Reading the interface of a minibinder against a 4Fe-4S dicluster protein

The target is a 4Fe-4S dicluster domain-containing protein from Candidatus Verstraetearchaeota, and the starting binder has 73 residues. All structures and binding effects here are computed and would need confirming by experiment.

Target sequence: MMSYIVAPQKKLKEPIPVPGTKEKVTDLVIIHDQTKCTGCGQCMIGCAYKHFRTFDRRFGLLYVYEDPINKGRYVNANCSHCVFPMCLASCPKEAIYKDEKGIVRISPLLCVGCGTCNQACPIGIPRLDEERKVYVKCDFCDGEWPMCVQMCSSNALRLLPRKEAFEYVKKLRGGK

Starting binder: QRRRRIIIFIMYIFRRFLRENYSEEDIEEEILLIMNNKGNEKNLLSILKYLLRYFSSRSSKLREFIEYIIRIQ

This is the structural model for those sequences.
């Protein structure tokens, strides 16, 4: 029997903004608390399984890796679904758009695989899907409870309203 | 490569700030949250100091904003 992805570390009631509120999905952000990250990779594996039905974490749409200079520390690249998405602004085929929930998406029908979106993104989120020859990126799990956050047992990945996330990050940086 | 992308992003945000009258708080939030998604970026401070030097005579608002970002590191 195959081991299943670990059940969410928090009770399933962790709120993504209440359905029917006026908050857009992009008023929520996934942040990473490096002081809590163990580098276990479960977030990438869970994302890979949800989106591609594989346990190969290289298929995840977020990236957590060991800091090449500060060994034992881990860094992340999670899509922020930016207010001003550089990927959208740079796409020569207009394949990238922000939907009604505020999720920044790539249309596989319009994408030609040129890679401009990856080069324009400040953190390099879009990646080539080698099988389909188009670029893919995080879709915020369609506005549902993000799989990467669910899989993070150390609470390093947090889903927060942007204002709370900003204050959290300020505290992390200011408390060095 | 990576440093170049960050510089281009900050320049883009700056141009949008000037054109669309976004509040400094909105821009601070966007940049800080995006930069946090990279965790502990080794050369972030040197990039911010380069941008500070480049913009110091061009916009007092951007200068103050970059100084603020440097201060809260």
């Amino acid at each position: 029997m195959m081991s299943y992805i670990v059940a969410p570390q928090k009770k399933l009631k962790e709120p993504i903004p209440v359905p029917g509120t006026k908050e857009k999905v992009t008023d929520l952000v996934i942040i990473h608390d490096q002081t809590k990250c163990t580098g276990c990779g479960q977030c990438m594996i869970g994302c890979a399984y949800k989106h591609f039905r594989t346990f190969d974490r290289r298929f995840g749409l977020l990236y957590v890796y060991e800091d090449p200079i500060n060994k034992g520390r881990y860094v992340n690249a999670n899509c922020s679904h930016c207010v001003f998405p550089m990927c959208l602004a740079s796409c020569p085929k207009e394949a990238i758009y922000k939907d009604e929930k505020g999720i920044v998406r790539i249309s596989p029908l319009l994408c030609v695989g040129c890679g401009t979106c990856n080069q324009a993104c400040p953190i390099g989120i879009p990646r080539l899907d080698e099988e389909r020859k188009v670029y893919v990126k995080c879709d915020f799990c369609d506005g549902e409870w993000p799989m990467c956050v669910q899989m993070c047992s150390s609470n390093a990945l947090r889903l927060l309203p942007r204002k709370e996330a900003f204050e959290y990050v300020k505290k992390l940086r200011g408390g060095k | 490569q990576r440093r170049r992308r960050i510089i281009i992003f900050i320049m883009y945000i700056f141009r949008r700030f000037l054109r669309e009258n976004y509040s400094e708080e909105d821009i601070e939030e966007e940049i800080l949250l995006i930069m946090n998604n990279k965790g502990n970026e080794k050369n972030l401070l040197s990039i911010l100091k380069y941008l500070l030097r480049y913009f110091s005579s061009r916009s007092s608002k951007l200068r103050e904003f970059i100084e603020y970002i440097i201060r809260i590191q």

The binder's first helix lies across target P122, F84 and M86. Its second helix runs past target V83 and F166, with binder N37 hydrogen-bonding to target N78 and S80. Each round mutates the incumbent, the best design so far.

Round 1. Is this binder improved by Y22→Q + N37→D?

Prediction: It appears not; binding worsens. Binder Y22, in a loop, rests on target V83 and F84, while N37 bonds to the N78 backbone and S80. The variant has no reliable placement. Losing the aromatic ring or exchanging an amide donor for a charge could each be responsible.

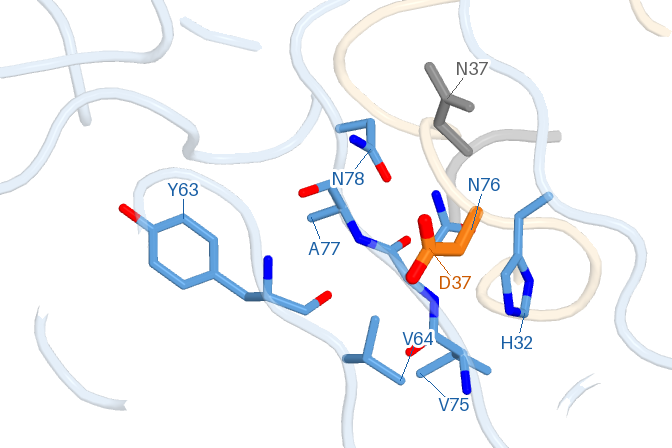
N37→D overlaid on the earlier pose near target N76 and N78, with the old side chain gray, the new one orange and target residues blue. Only one of the repeated predictions is pictured each time, with dashes for its possible hydrogen bonds; the text follows the consensus of the predictions, so the two can differ.

Round 2. Does E29→P disrupt association with the target?

Prediction: Yes, association is disrupted. Binder E29 leans on target F166 from the second helix, and with proline no dependable pose emerges. Proline lacks a backbone NH and probably distorts the helix.

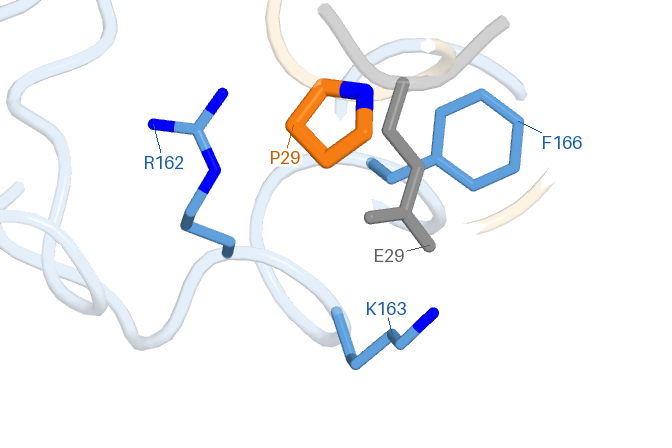
E29→P overlaid on the earlier pose beside target R162, K163 and F166.

Round 3. Does D26→W + N40→D tend to improve or spoil binding?

Prediction: It tends to improve it greatly. Binder D26 has no lasting contact, whereas tryptophan reaches from the second helix to target I16, V18, P19, V25 and R162, a largely nonpolar patch suited to a broad ring. In a binder loop, N40 only grazes the target, but D40 packs against and hydrogen-bonds to Y65. Binder N37 also gains a bond to the target's I30 backbone. The credit cannot be divided, and both mutations enter the incumbent.

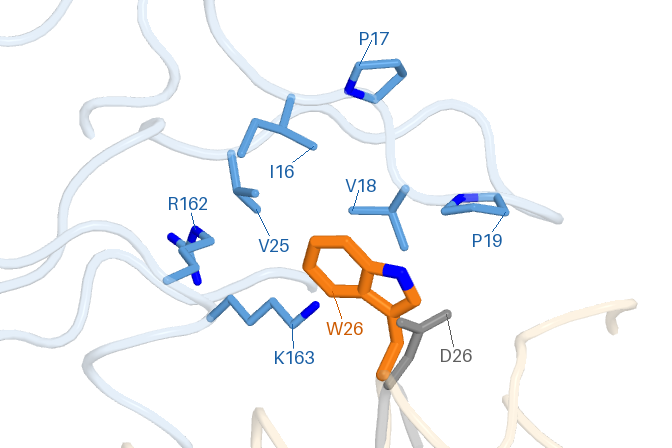
D26→W with target I16, V18, P19, V25 and R162.

Round 4. Imagine a binder differing from the incumbent only by L45→E. How would its affinity compare?

Prediction: Higher affinity. Neither residue at this third-helix position touches the target consistently. A salt bridge appears elsewhere, between binder E29 and target R162, but the contacts do not explain how the mutation helps. E45 is kept.

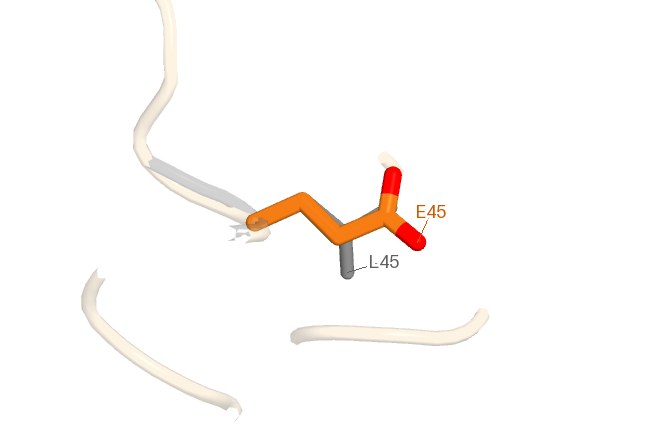
L45→E, with no target residue close enough to draw.

Round 5. Is binding better after N37→K, or not?

Prediction: It is much worse. Binder N37 now bonds to target N76, S80 and the backbones of I30 and N78. The lysine variant finds no convincing pose, probably because a long cationic chain cannot reproduce a compact amide's donor and acceptor geometry.

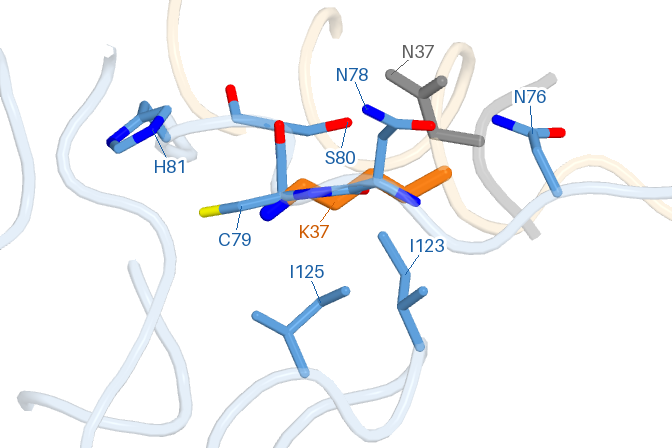
N37→K overlaid on the earlier pose near target N76, N78 and S80.

Round 6. Is the incumbent improved by E20→N + L33→E?

Prediction: It appears not; binding worsens sharply. Binder E20, in a loop, only brushes the target, while L33 in the second helix packs against target A165. The variant's placement is uncertain. Putting a charge at that nonpolar contact is the likelier cause, though neither mutation is tested alone.

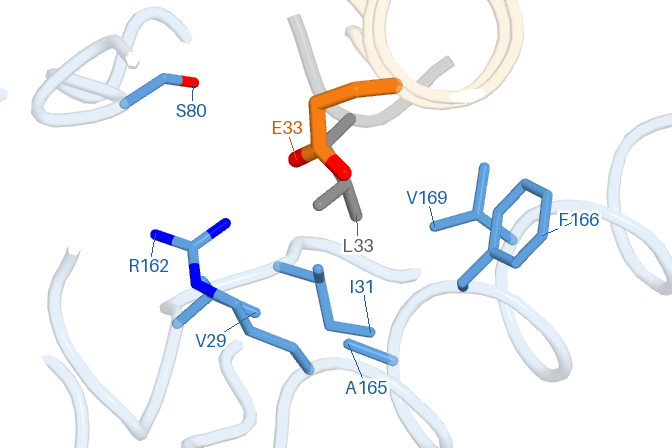
L33→E overlaid on the earlier pose near target V29, I31 and A165.

Round 7. Does Y12→R + R16→K disrupt association?

Prediction: No, association is promoted. In the binder's first helix, Y12 lies on target F84 and M86. Arginine retains the M86 contact and hydrogen-bonds to the F84 backbone, while K16 rests on F84 as R16 did. Binder F9 also picks up target C82. The new bond plausibly helps, but the mutations are not separated. Both carry forward.

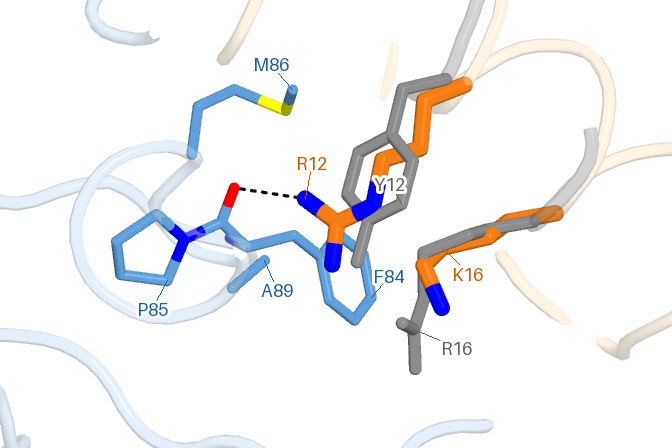
Y12→R + R16→K beside target F84, P85 and M86.

Round 8. Would I6→Y + N37→Q tend to improve or spoil binding?

Prediction: It tends to spoil it badly, leaving no trustworthy pose. Binder I6 sits on target P122 from the first helix, where tyrosine may be too bulky. Glutamine preserves the amide of N37, but its extra carbon may push that group past its partners. Either could account for the loss.

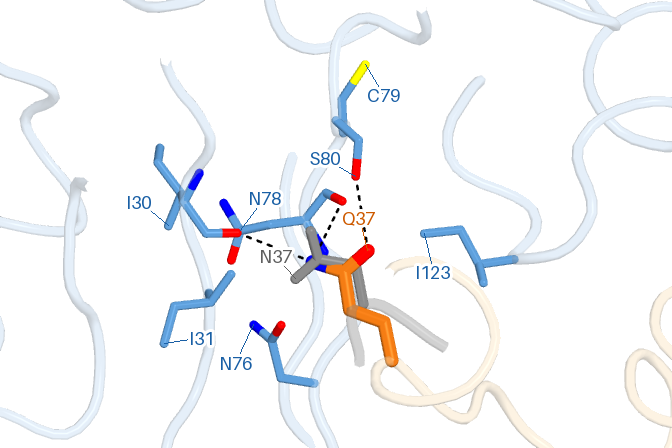
N37→Q among target I30, N76, N78 and S80.

Round 9. How would affinity compare with the incumbent's after L32→F + N37→K?

Prediction: Far lower affinity, with no settled placement. Binder L32 packs from the second helix against target F166 and K170. Since N37→K is already damaging alone, this round says little about phenylalanine.

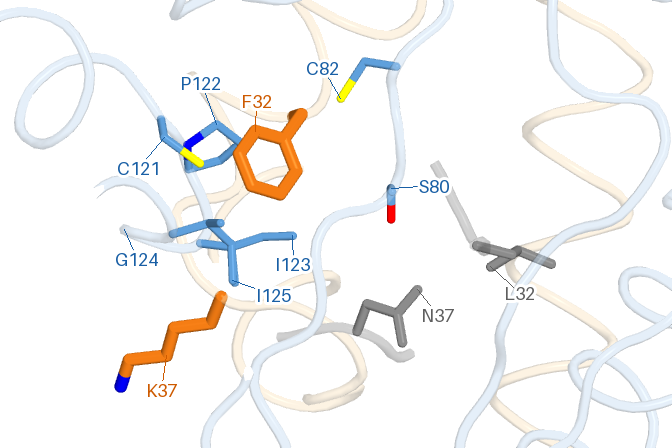
N37→K + L32→F overlaid on the earlier pose, with target S80, P122 and I123 drawn.

Round 10. Is binding better after I6→L + E29→D, or not?

Prediction: It is far worse. Binder I6 contacts target P122 and E29 contacts F166, and the variant cannot be placed reliably. Both changes look conservative, yet leucine branches differently, and aspartate is shorter and less comfortable in a helix. Their effects cannot be told apart.

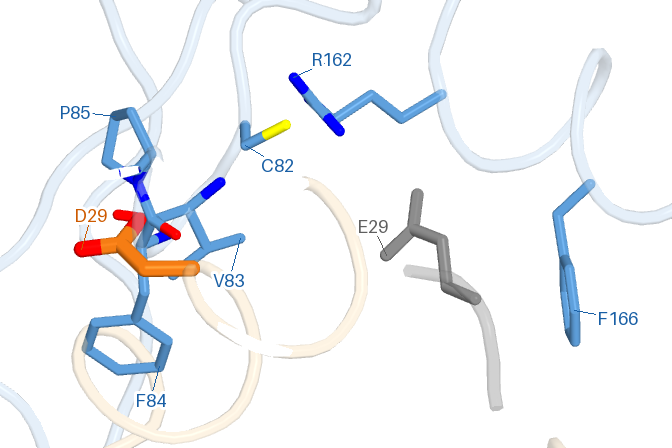
E29→D overlaid on the earlier pose near target R162 and F166.

Round 11. Is the incumbent improved by E29→I?

Prediction: It appears so. Isoleucine keeps the contact with target F166, and binder N21 and L33 gain contacts with target G20 and V29, respectively. A hydrocarbon side chain probably suits the aromatic ring better than a carboxylate does, provided it leaves the helix intact, as proline may not. I29 stays.

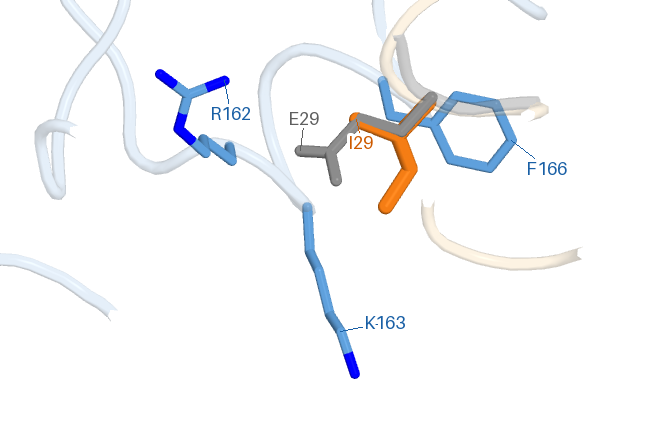
E29→I beside target R162, K163 and F166.

Round 12. Does G39→N + L44→R disrupt association?

Prediction: Yes, severely, and the pose becomes uncertain. Binder G39 uses its loop backbone to bond with target Q34 and N76, which may require glycine's flexibility. Binder L44, in the third helix, lies against target R173, where another arginine could be repelled. Neither explanation is isolated.

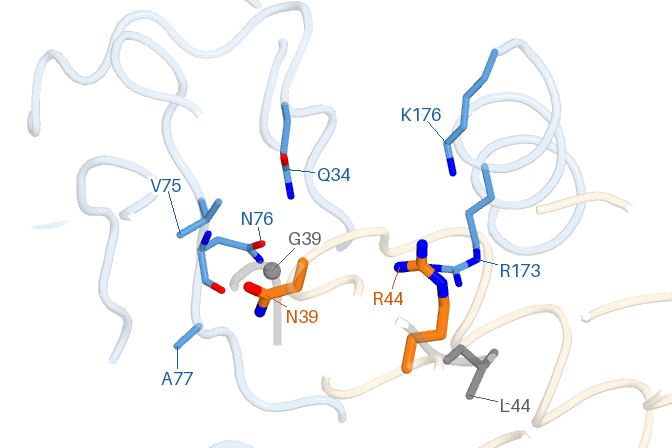
G39→N + L44→R overlaid on the earlier pose near target Q34, N76 and R173.

Round 13. Does L33→I tend to improve or spoil binding?

Prediction: It tends to spoil it. Leucine touches target V29 and A165, but isoleucine holds only V29. Binder N37 trades its bond to target N76 for one to the N78 backbone, and binder F9 and N36 lose target C82 and I31, respectively. Branching nearer the backbone seems to shift the fit.

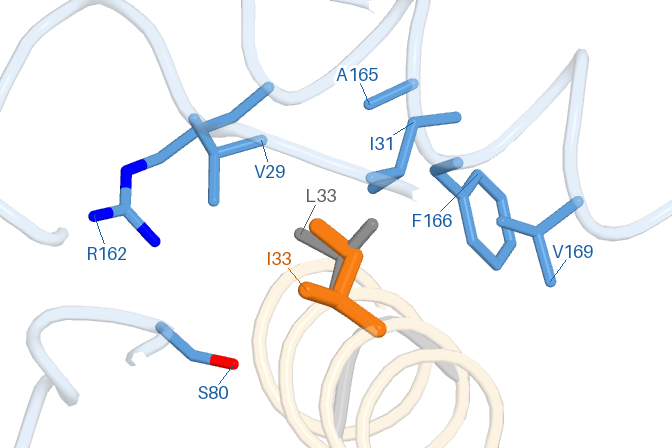
L33→I with target V29, I31 and A165.

Round 14. Imagine the incumbent with N37→K + K42→E. How would its affinity compare?

Prediction: Much lower affinity, without a credible pose. Binder K42, in a loop, hydrogen-bonds to target Q34 and forms a salt bridge with D67. Glutamate would face a like charge, although N37→K may suffice to explain the result.

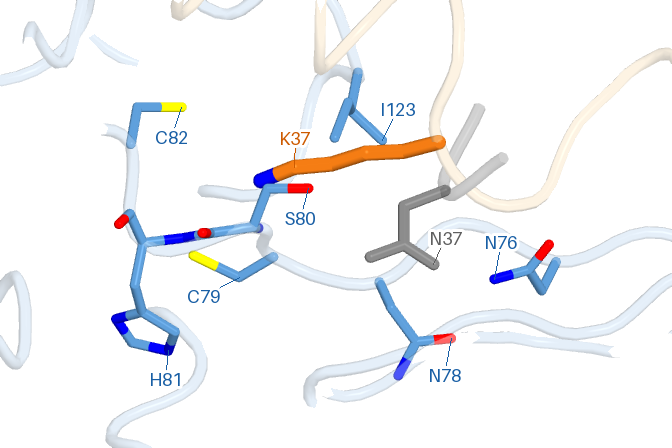
N37→K overlaid on the earlier pose near target N78, S80 and I123.

Round 15. Is binding better after N21→K + W26→M, or not?

Prediction: It is considerably worse, and no clear placement remains. Binder N21 touches target G20 from a loop, while W26 covers the patch around V18 and P19. Slender methionine probably cannot replace that ring, but lysine may contribute too.

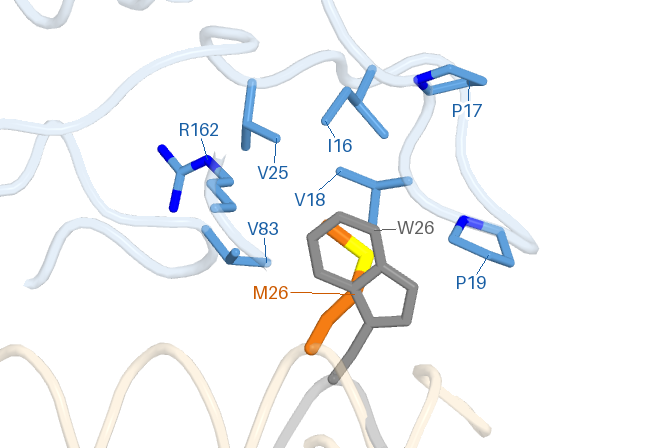
W26→M with target I16, V18, P19, V25 and R162.

Round 16. Is the incumbent improved by Y22→H?

Prediction: It appears not; binding worsens greatly. Binder Y22 now spans target V18, T21, V83 and F84, and the histidine variant has no dependable pose. This site seems to need a large, fairly nonpolar ring, which would also fit the loss with glutamine in round 1.

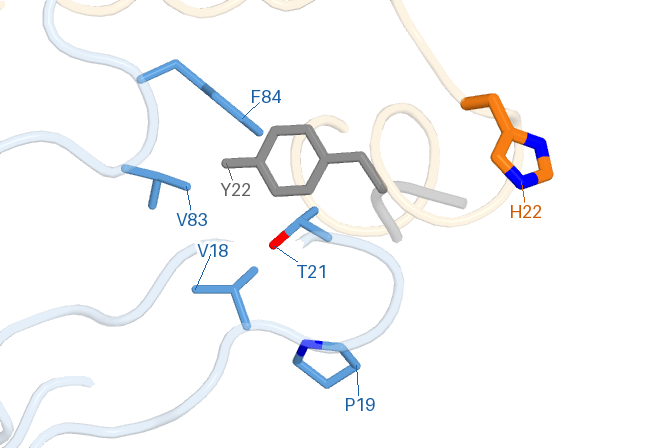
Y22→H overlaid on the earlier pose among target V18, T21, V83 and F84.

Round 17. Does L32→F disrupt association?

Prediction: Yes, strongly, even with N37 intact. Leucine fits against target F166 and K170, whereas the phenylalanine variant cannot be positioned with confidence. The rigid ring may be too large for the space.

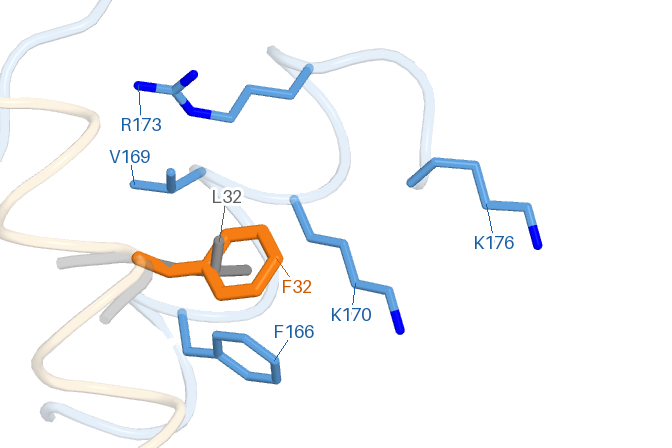
L32→F near target F166, V169 and K170.

The best design is the incumbent from round 11, carrying Y12→R + R16→K + D26→W + E29→I + N40→D + L45→E. It is predicted to bind far better than the start, with a confidently modelled interface.

Final binder: QRRRRIIIFIMRIFRKFLRENYSEEWIEIEILLIMNNKGDEKNLESILKYLLRYFSSRSSKLREFIEYIIRIQ

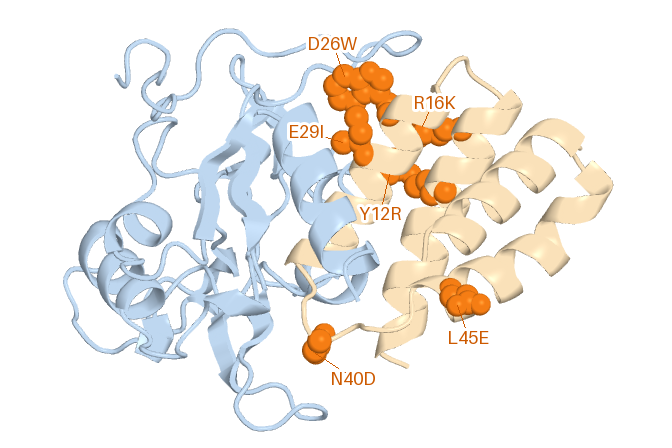
The final complex, with the target pale blue, the binder pale orange and the changed side chains as orange spheres.

For this target, the predictions favor closely fitted nonpolar surfaces beside a precise polar anchor. Single mutations support binder asparagine at 37 for the site around target N76, N78 and S80, tyrosine at 22 over V83 and F84, isoleucine at 29 and leucine at 32 against F166, and leucine at 33 between V29 and A165. Glutamate at 45 helps for reasons that remain unclear.

Paired mutations suggest, less firmly, binder tryptophan at 26 on the target's V18 and P19 patch, aspartate at 40 beside Y65, and arginine at 12 with lysine at 16 near F84. They also argue for leaving binder I6, G39 and L44 alone. The predictions disfavor lysine at 37, proline at 29, a smaller ring at 22, extra bulk at 32 and altered branching at 33.